Replacements in a nanobody against a Yersinia frederiksenii outer membrane protein

The target is an autotransporter outer membrane beta-barrel domain-containing protein from Yersinia frederiksenii.

Target sequence: TTVNGGTLKAGADNVFSASSDYITQAGGSLDLDGYHQTLQSLNNGGAVNFGGIGGNTLTITGDYTGNNGLLNINSVLEDDGSVTDKLIIAGNTAGNTFVQVNNLGGSGAQTLNGIELITVGGVSEGEFTQQGRIAAGAYDYYLQRGAGSNAANWYLSNAIPTETPEVPGEPSPPRVERPEASGYSANLAAANNLFV

Starting nanobody, numbered straight along its chain: QVQLVESGGGLVQAGGSLRLSCAASGYTLSIGLYGWYRQAPGKERELVAGILVDIGHTYYADSVKGRFTISRDNAKNTVYLQMNSLKPEDTAVYYCAAIDLLRGGAIYWGQGTQVTVSS

A model of the two together, with the target as the first chain:
């Protein structure tokens, strides 16, 4: 199924085909409209819009390829347990996808491991690039890969995953807060392990 | 919480067969995806086969299509991977995974079982 200039919109859970391959092209969009859907594969060169109030999943039973398309995710931004839309890919990822996250009234809170947005079961060579600022309360969130065994997956975090050996008295991985709270923003963007 | 325990791995000659089992304990996924993955030395983990438990839809990687069959036994809360016509390139640690589509998409992993195919 190819969406090349219009919108394919879900009207209920699981009305798209779990055995079908989907392609969005520039100008086309796949609107989940707040429903859960499962597809066999997705090549995203257009837009995928979750809609709704957060907490919905799009599952790809095979591979996901980003062709510089957009992924619009809704989250209620809090700590690691935040209610959020999620993309689940059982197979491999490739290419690049721009990810926009809309905060639906979350107050913000410190994350530890991050809010899991994108889960990849296979080879995680695809890149998911944050589009725009993601903020709630006093916190700026950043889209980044997880650490260690979670490196295939993607998280919203106000902490930077690290493999730094644990030292008594040393805090958890460094956090990134809004520039006025953490000083000069250029240093914050460039520094690993910078505390906030 | 789903716990997954794999069994059935071992050493087999090329051309032979093995059946892997993945027993789920705790709770049965009512809507979910079970998958078999493998990771050979020096390679990335790859999805080999999957099954959507609610509709029975199956997926197979091209490298195993026609040789491997995924199936389930709901009474035993177990998913199987029947592996026929095994080749040395099938040598890997095989992992069972479950994706709970109702609980935000977490992937639950088993500990893996070694399959070694001798030439």
């Amino acid at each position: 199924t190819t969406v090349n200039g219009g919108t394919l919109k879900a009207g209920a859970d699981n009305v798209f085909s779990a055995s079908s391959d989907y392609i969005t092209q520039a100008g086309g969009s796949l609107d989940l409209d707040g429903y859960h859907q499962t597809l066999q594969s997705l090549n995203n060169g257009g837009a995928v819009n979750f809609g709704g109030i957060g907490g919905n999943t799009l599952t790809i039973t095979g591979d996901y390829t980003g062709n510089n398309g957009l992924l619009n995710i809704n989250s209620v931004l809090e700590d690691d347990g935040s209610v959020t839309d999620k993309l689940i890919i059982a197979g491999n990822t490739a290419g690049n996808t721009f990810v926009q996250v809309n905060n639906l009234g979350g107050s913000g809170a410190q994350t530890l491991n991050g809010i899991e947005l994108i889960t990849v079961g296979g080879v995680s060579e695809g890149e998911f690039t944050q589009q725009g600022r993601i903020a709630a309360g006093a916190y700026d969130y950043y889209l980044q890969r997880g650490a260690g065994s979670n490196a295939a997956n993607w998280y919203l975090s106000n902490a930077i995953p690290t493999e730094t050996p644990e030292v008594p008295g040393e805090p958890s991985p460094p956090r990134v807060e809004r520039p006025e709270a953490s000083g000069y923003s250029a240093n914050l963007a460039a520094a690993n392990n910078l505390f906030v | 919480q789903v716990q997954l325990v794999e069994s059935g791995g071992g050493l087999v000659q090329a051309g032979g067969s093995l059946r892997l089992s993945c027993a789920a304990s705790g709770y049965t996924l009512s809507i979910g995806l079970y998958g078999w993955y493998r990771q050979a030395p020096g390679k990335e983990r790859e999805l080999v086969a999957g099954i959507l438990v609610d509709i029975g839809h199956t997926y197979y990687a091209d490298s195993v299509k026609g040789r491997f069959t995924i199936s389930r036994d709901n009474a035993k809360n177990t998913v199987y991977l029947q592996m026929n016509s095994l080749k040395p390139e099938d040598t890997a640690v095989y992992y069972c995974a479950a994706i709970d589509l109702l609980r935000g998409g977490a992937i639950y992993w088993g500990q893996g079982t070694q399959v070694t195919v001798s030439s």

Every structure and every outcome below is a prediction model's reading of the interface; none was measured in a laboratory.

Problem: Trial 1 makes one replacement in the starting nanobody, I to M at position 99, in CDR3. I99 rests against the target's I88 and A90. Is the variant worth pursuing for binding?

Solution: No, it is predicted to bind worse, so I99 stays. M99 keeps A90 but loses I88, and the whole pose shifts. Methionine is the more flexible side chain, and probably fills this greasy spot less firmly than isoleucine.

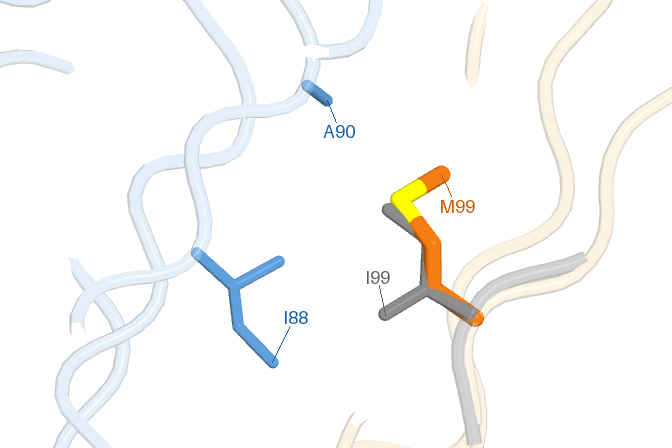
I to M at position 99, beside the target's I88 and A90, with the old side chain gray, the new one orange and the target blue. Only one of the repeated predictions is pictured each time, with dashes for its possible hydrogen bonds; the description keeps to bonds found in a majority of the models.

Problem: Trial 2 combines L to F at position 33 (CDR1) with I to P at 99 and G to P at 104 (both CDR3). L33 sits against the target's T61, I99 against I88 and A90, and the backbone of G104 hydrogen-bonds to K86. Might this wreck binding?

Solution: Yes, binding is predicted to worsen by a large margin, and the working design is unchanged. The model finds no placement it trusts, so there are no new contacts to read. Proline stiffens a backbone, and two in one loop may well spoil its shape, but the trial can't separate them from F33.

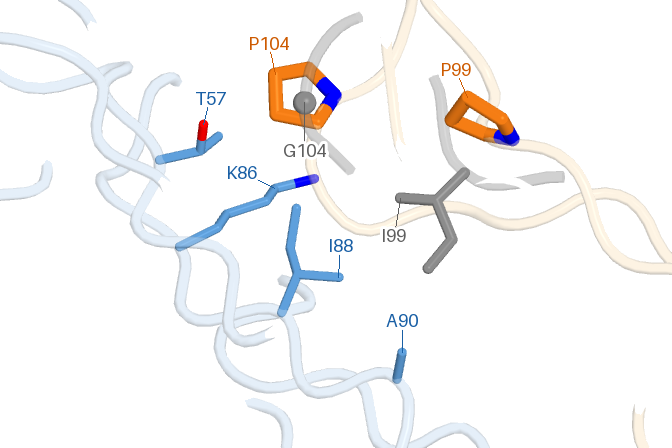
G to P at 104 and I to P at 99, laid onto the earlier design's pose, near the target's T57, K86, I88 and A90.

Problem: Trial 3 works in CDR2, with L to Y at position 52, I to S at 55 and Y to F at 59. L52 lies against the target's T61, I55 has no lasting contact, and Y59 only brushes T61 and G62. Is this set likely to hurt the interaction?

Solution: Yes, it likely hurts it, and the predicted drop is large. None of the three is kept. The modelled complex is too uncertain to show where the new residues go. Y52 is bulkier than the leucine it replaces and may crowd T61, though the blame could lie with any of the three.

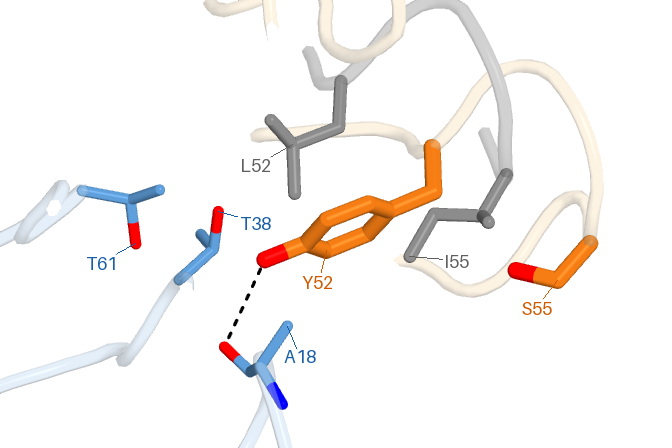
L to Y at 52 and I to S at 55, near the target's A18, T38 and T61.

Problem: Trial 4 pairs H to Y at position 57 (CDR2) with I to R at 99. H57 sits against the target's S19, and I99 against I88 and A90. Is this the better binder?

Solution: No, it is predicted to be far worse, and both old residues stay. Again the model commits to no pose. R99 would bring a positive charge to a greasy patch, a plausible cause, but Y57 changes too and the two aren't tested apart.

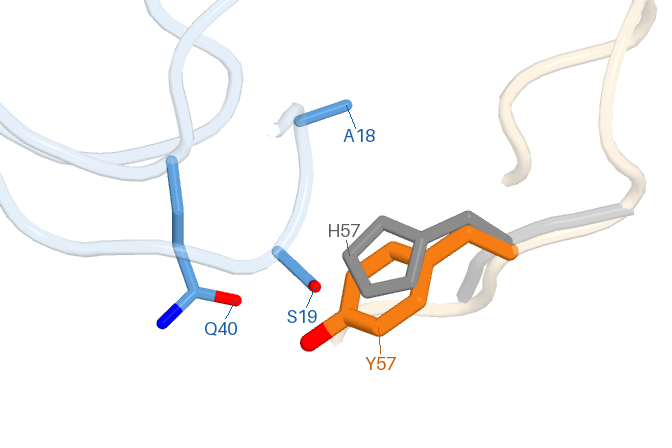
H to Y at position 57, laid onto the earlier design's pose, near the target's A18, S19 and Q40.

Problem: Trial 5 brings I to N at position 55, L to W at 101 and G to Y at 105, the last two in CDR3. I55 has no steady partner, L101 rests on the target's T59, and G105 lightly meets I88 and T119. Is the variant worth pursuing?

Solution: No, it is predicted to bind far worse, and the working design stands. No dependable interface emerges. W101 and Y105 both add large rings to the loop, so crowding is a fair guess, with no way to say which matters more.

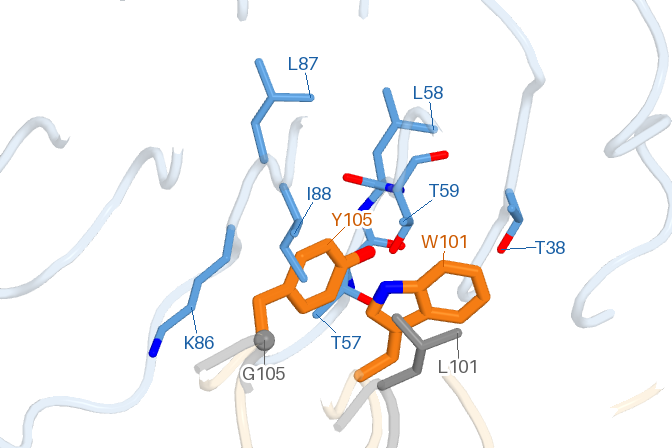
G to Y at 105 and L to W at 101, laid onto the earlier design's pose, near the target's T38, T57, L58, T59, K86, L87 and I88.

Problem: Trial 6 returns to I to M at position 99 and adds G to M at 105. The old I99 touches the target's I88 and A90; the old G105 makes only slight contact with I88 and T119. Should we worry about binding?

Solution: Yes, it is predicted to worsen, and neither replacement is kept. M99 again holds A90 without I88, as it does alone in trial 1. M105 finds no lasting partner, so its added bulk seems to buy nothing.

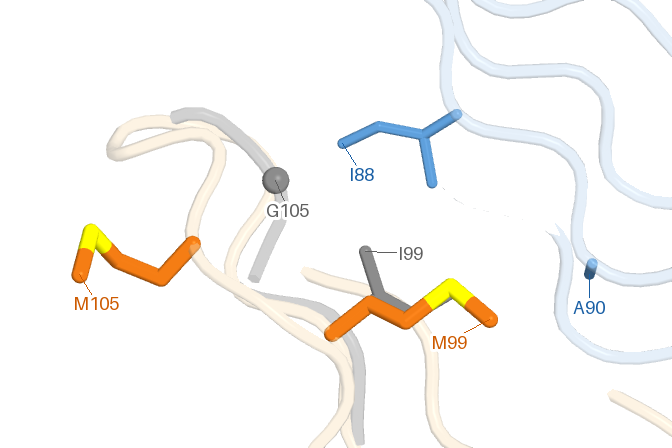
I to M at 99 and G to M at 105, near the target's I88 and A90.

Problem: Trial 7 is a single replacement, L to Q at position 101. L101 lies against the target's T59. Is a polar side chain here likely to hurt the interaction?

Solution: No, the interaction is predicted to stay about the same, and L101 remains in the working design. Q101 still rests on T59, hydrogen-bonds to T38 and T59, and adds a backbone hydrogen bond to T57. These polar contacts probably offset the greasy surface given up.

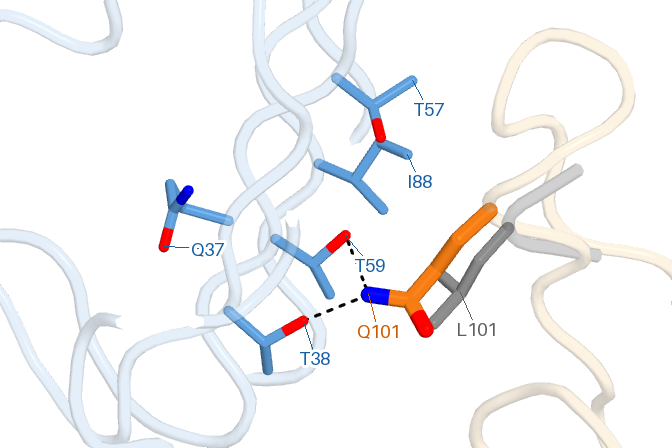
L to Q at position 101, near the target's Q37, T38, T57, T59 and I88.

Problem: Trial 8 tests Y to L at position 59 by itself. Y59 has only glancing contact with the target's T61 and G62. Is the variant predicted to be the better binder?

Solution: No, it is predicted to be far worse, and Y59 stays. The pose is no longer reliable. Such slight contacts don't explain so large a fall; the loss of a polar group may contribute, since leucine has none.

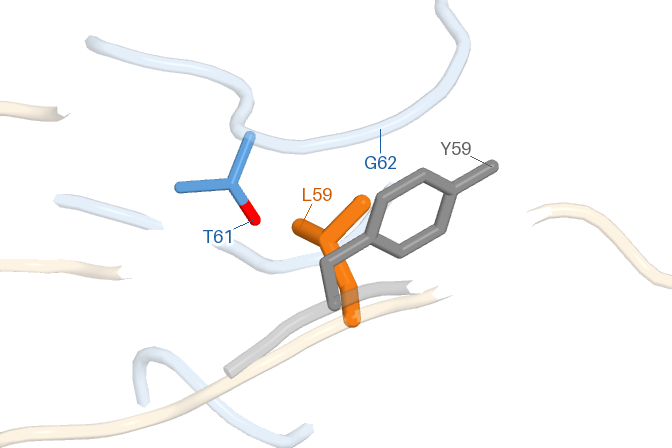
Y to L at position 59, near the target's T61 and G62.

Problem: Trial 9 joins G to E at position 105 with I to V at 107, both in CDR3. G105 skims the target's I88 and T119, while I107 sits against T119. Is this pair worth pursuing?

Solution: No, it is predicted to bind much worse, and both are dropped. The model gives no firm interface. Valine is only slightly smaller than isoleucine, so the larger, charged E105 is the likelier culprit, though neither is tested alone.

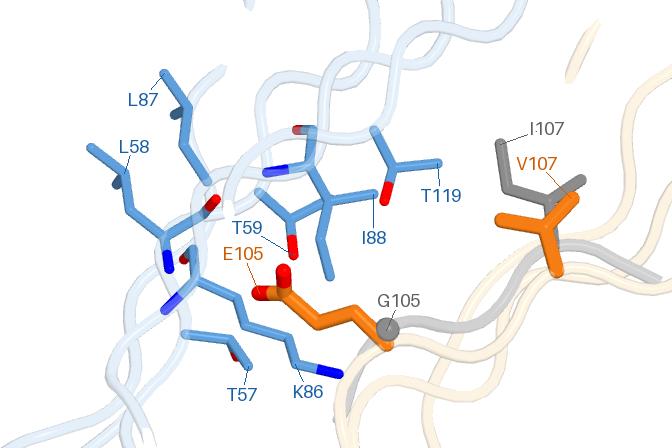
I to V at 107 and G to E at 105, laid onto the earlier design's pose, near the target's T57, L58, T59, K86, L87, I88 and T119.

Problem: Trial 10 makes three replacements, L to I at position 33, H to N at 57 and L to G at 102 (CDR3). L33 rests on the target's T61, H57 on S19, and L102 on nothing steady. Might they wreck binding?

Solution: No, they are predicted to enhance it, and I33, N57 and G102 all enter the working design. Yet I33 merely keeps T61, N57 touches A18 and S19 lightly, G102 gains no contact, and I99 loses I88. The contacts don't explain the gain; a looser loop at G102 is one possibility.

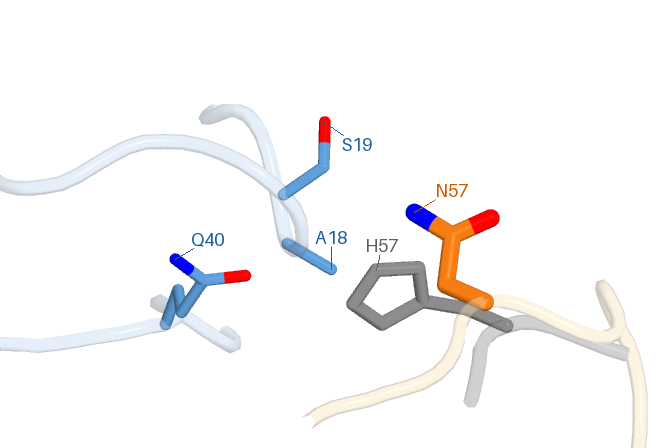
H to N at position 57, near the target's A18, S19 and Q40.

Problem: Trial 11 changes I to K at position 33, N to I at 57 and T to E at 58 (CDR2). I33 lies against the target's T61, N57 lightly touches A18 and S19, and T58 grazes Q40. Is this likely to hurt the interaction?

Solution: Yes, it is predicted to hurt it badly, and the working design keeps I33, N57 and T58. No trustworthy pose is left to inspect. K33 puts a charge where a greasy side chain was at home, which may matter, but three changes arrive at once.

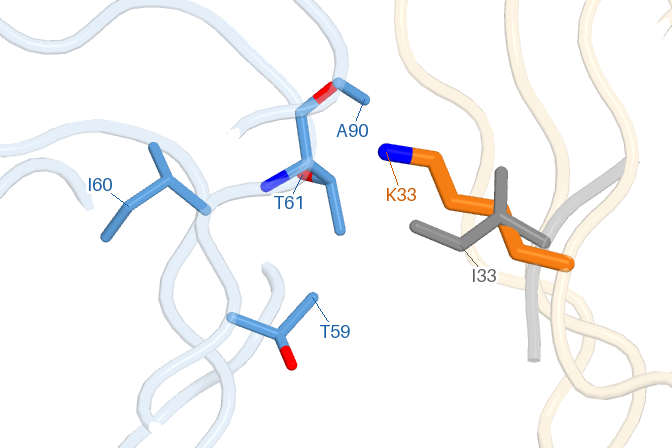
I to K at position 33, laid onto the earlier design's pose, near the target's T59, I60, T61 and A90.

Problem: Trial 12 takes I back to L at position 33 and changes Y to N at 59. I33 sits on the target's T61; Y59 now rests against Q40 and G62. Is this the better binder?

Solution: Yes, it is predicted to be better, and L33 and N59 are carried forward. L33 holds T61, and N59 touches it lightly. The pose shifts: the backbone of G102 gains a hydrogen bond to T57 and I107 reaches I88, while L52 loses T38. Small, polar N59 may permit this resettling, though L33 changes with it.

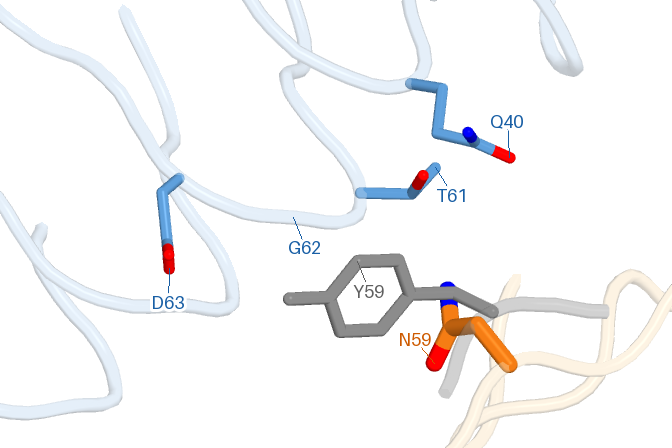
Y to N at position 59, near the target's Q40, T61, G62 and D63.

Problem: Trial 13 sets G to Y at position 105 beside A to V at 106 (CDR3). G105 lightly meets the target's T57, K86 and I88, and A106 brushes I88. Is the variant worth pursuing?

Solution: No, it is predicted to bind far worse, and G105 and A106 stay. The model can't settle the complex. Both newcomers are larger than what they replace, so crowding is again the natural suspicion.

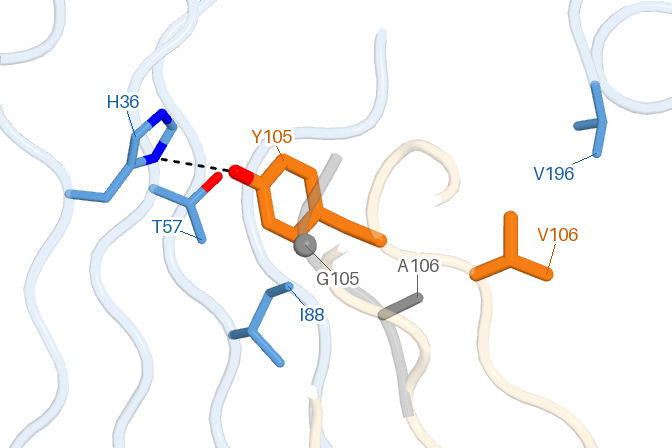
G to Y at 105 and A to V at 106, near the target's H36, T57, I88 and V196.

Problem: Trial 14 combines L to Y at position 33 with N to P at 57. L33 rests on the target's T61, and N57 just touches S19. Might this damage binding?

Solution: No, it is predicted to leave binding about the same, and the working design keeps L33 and N57. The side chain of Y33 hydrogen-bonds to the backbone of T61 and also rests on T61 and A90. P57 holds nothing steady. As the pose shifts, I99 gains I88 and L47 loses G91, so gains and losses may roughly cancel.

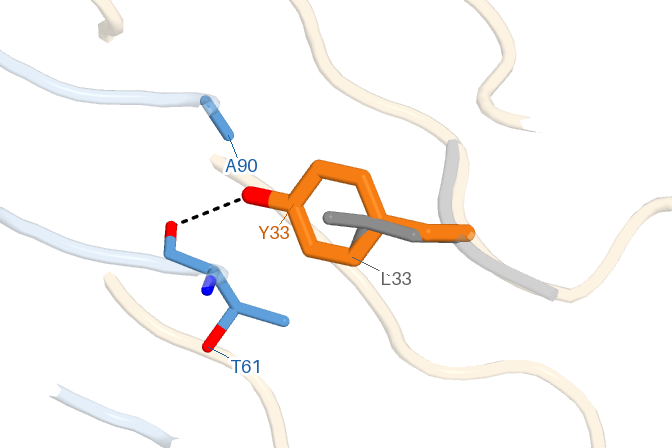
L to Y at position 33, with the old binder laid onto the new pose, near the target's T61 and A90.

Problem: Trial 15 replaces L with K at position 101. L101 lies against the target's T59. Is a charged side chain here likely to hurt the interaction?

Solution: No, it is predicted to help, and K101 joins the working design. K101 keeps T59 and hydrogen-bonds to T38, while I99 gains I88. Lysine is long enough to pair greasy contact with a polar tip. Q101 also did both, without a gain, but in an earlier design, so the hydrogen bond alone may not be the whole story.

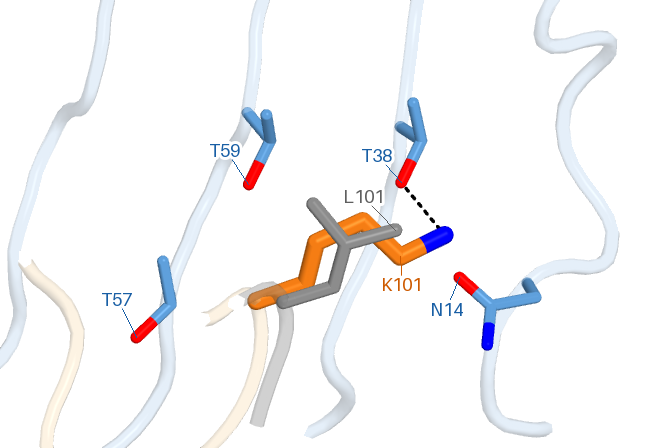
L to K at position 101, near the target's N14, T38, T57 and T59.

The design from trial 15 is the overall best, predicted to be far better than the start. It differs by N57, N59, K101 and G102.

Final sequence: QVQLVESGGGLVQAGGSLRLSCAASGYTLSIGLYGWYRQAPGKERELVAGILVDIGNTNYADSVKGRFTISRDNAKNTVYLQMNSLKPEDTAVYYCAAIDKGRGGAIYWGQGTQVTVSS

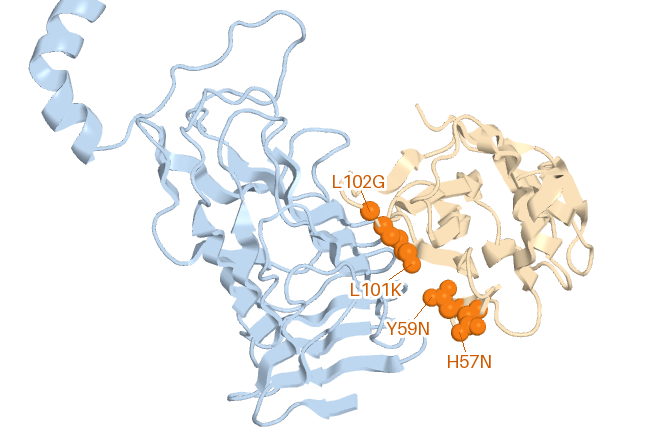
The whole final complex, target pale blue and binder pale orange, with side chains that differ from the start as orange spheres.

What does this target want from a binder? At 99, the predictions favor isoleucine against I88 and A90: methionine is worse alone, and arginine and proline appear only in failing sets. At 101, they favor a long side chain with a polar end, able to rest on T59 and reach T38. At 33, leucine, isoleucine and tyrosine all hold T61, while lysine appears only in a failing set. At 59, asparagine, whose side chain hydrogen-bonds to the backbone of T61 in the final model, came with a gain; leucine alone fails badly. G105 is best left small, since every larger residue tried there came with a loss, though never by itself. G102 offers T57 a backbone hydrogen bond. The framework's Y37, R45, L47 and W109 supply much of the contact around A90, G91 and G121 and were never varied. Nor was E44, which touches V123 but lies near the target's E125, a like charge that may be worth relieving.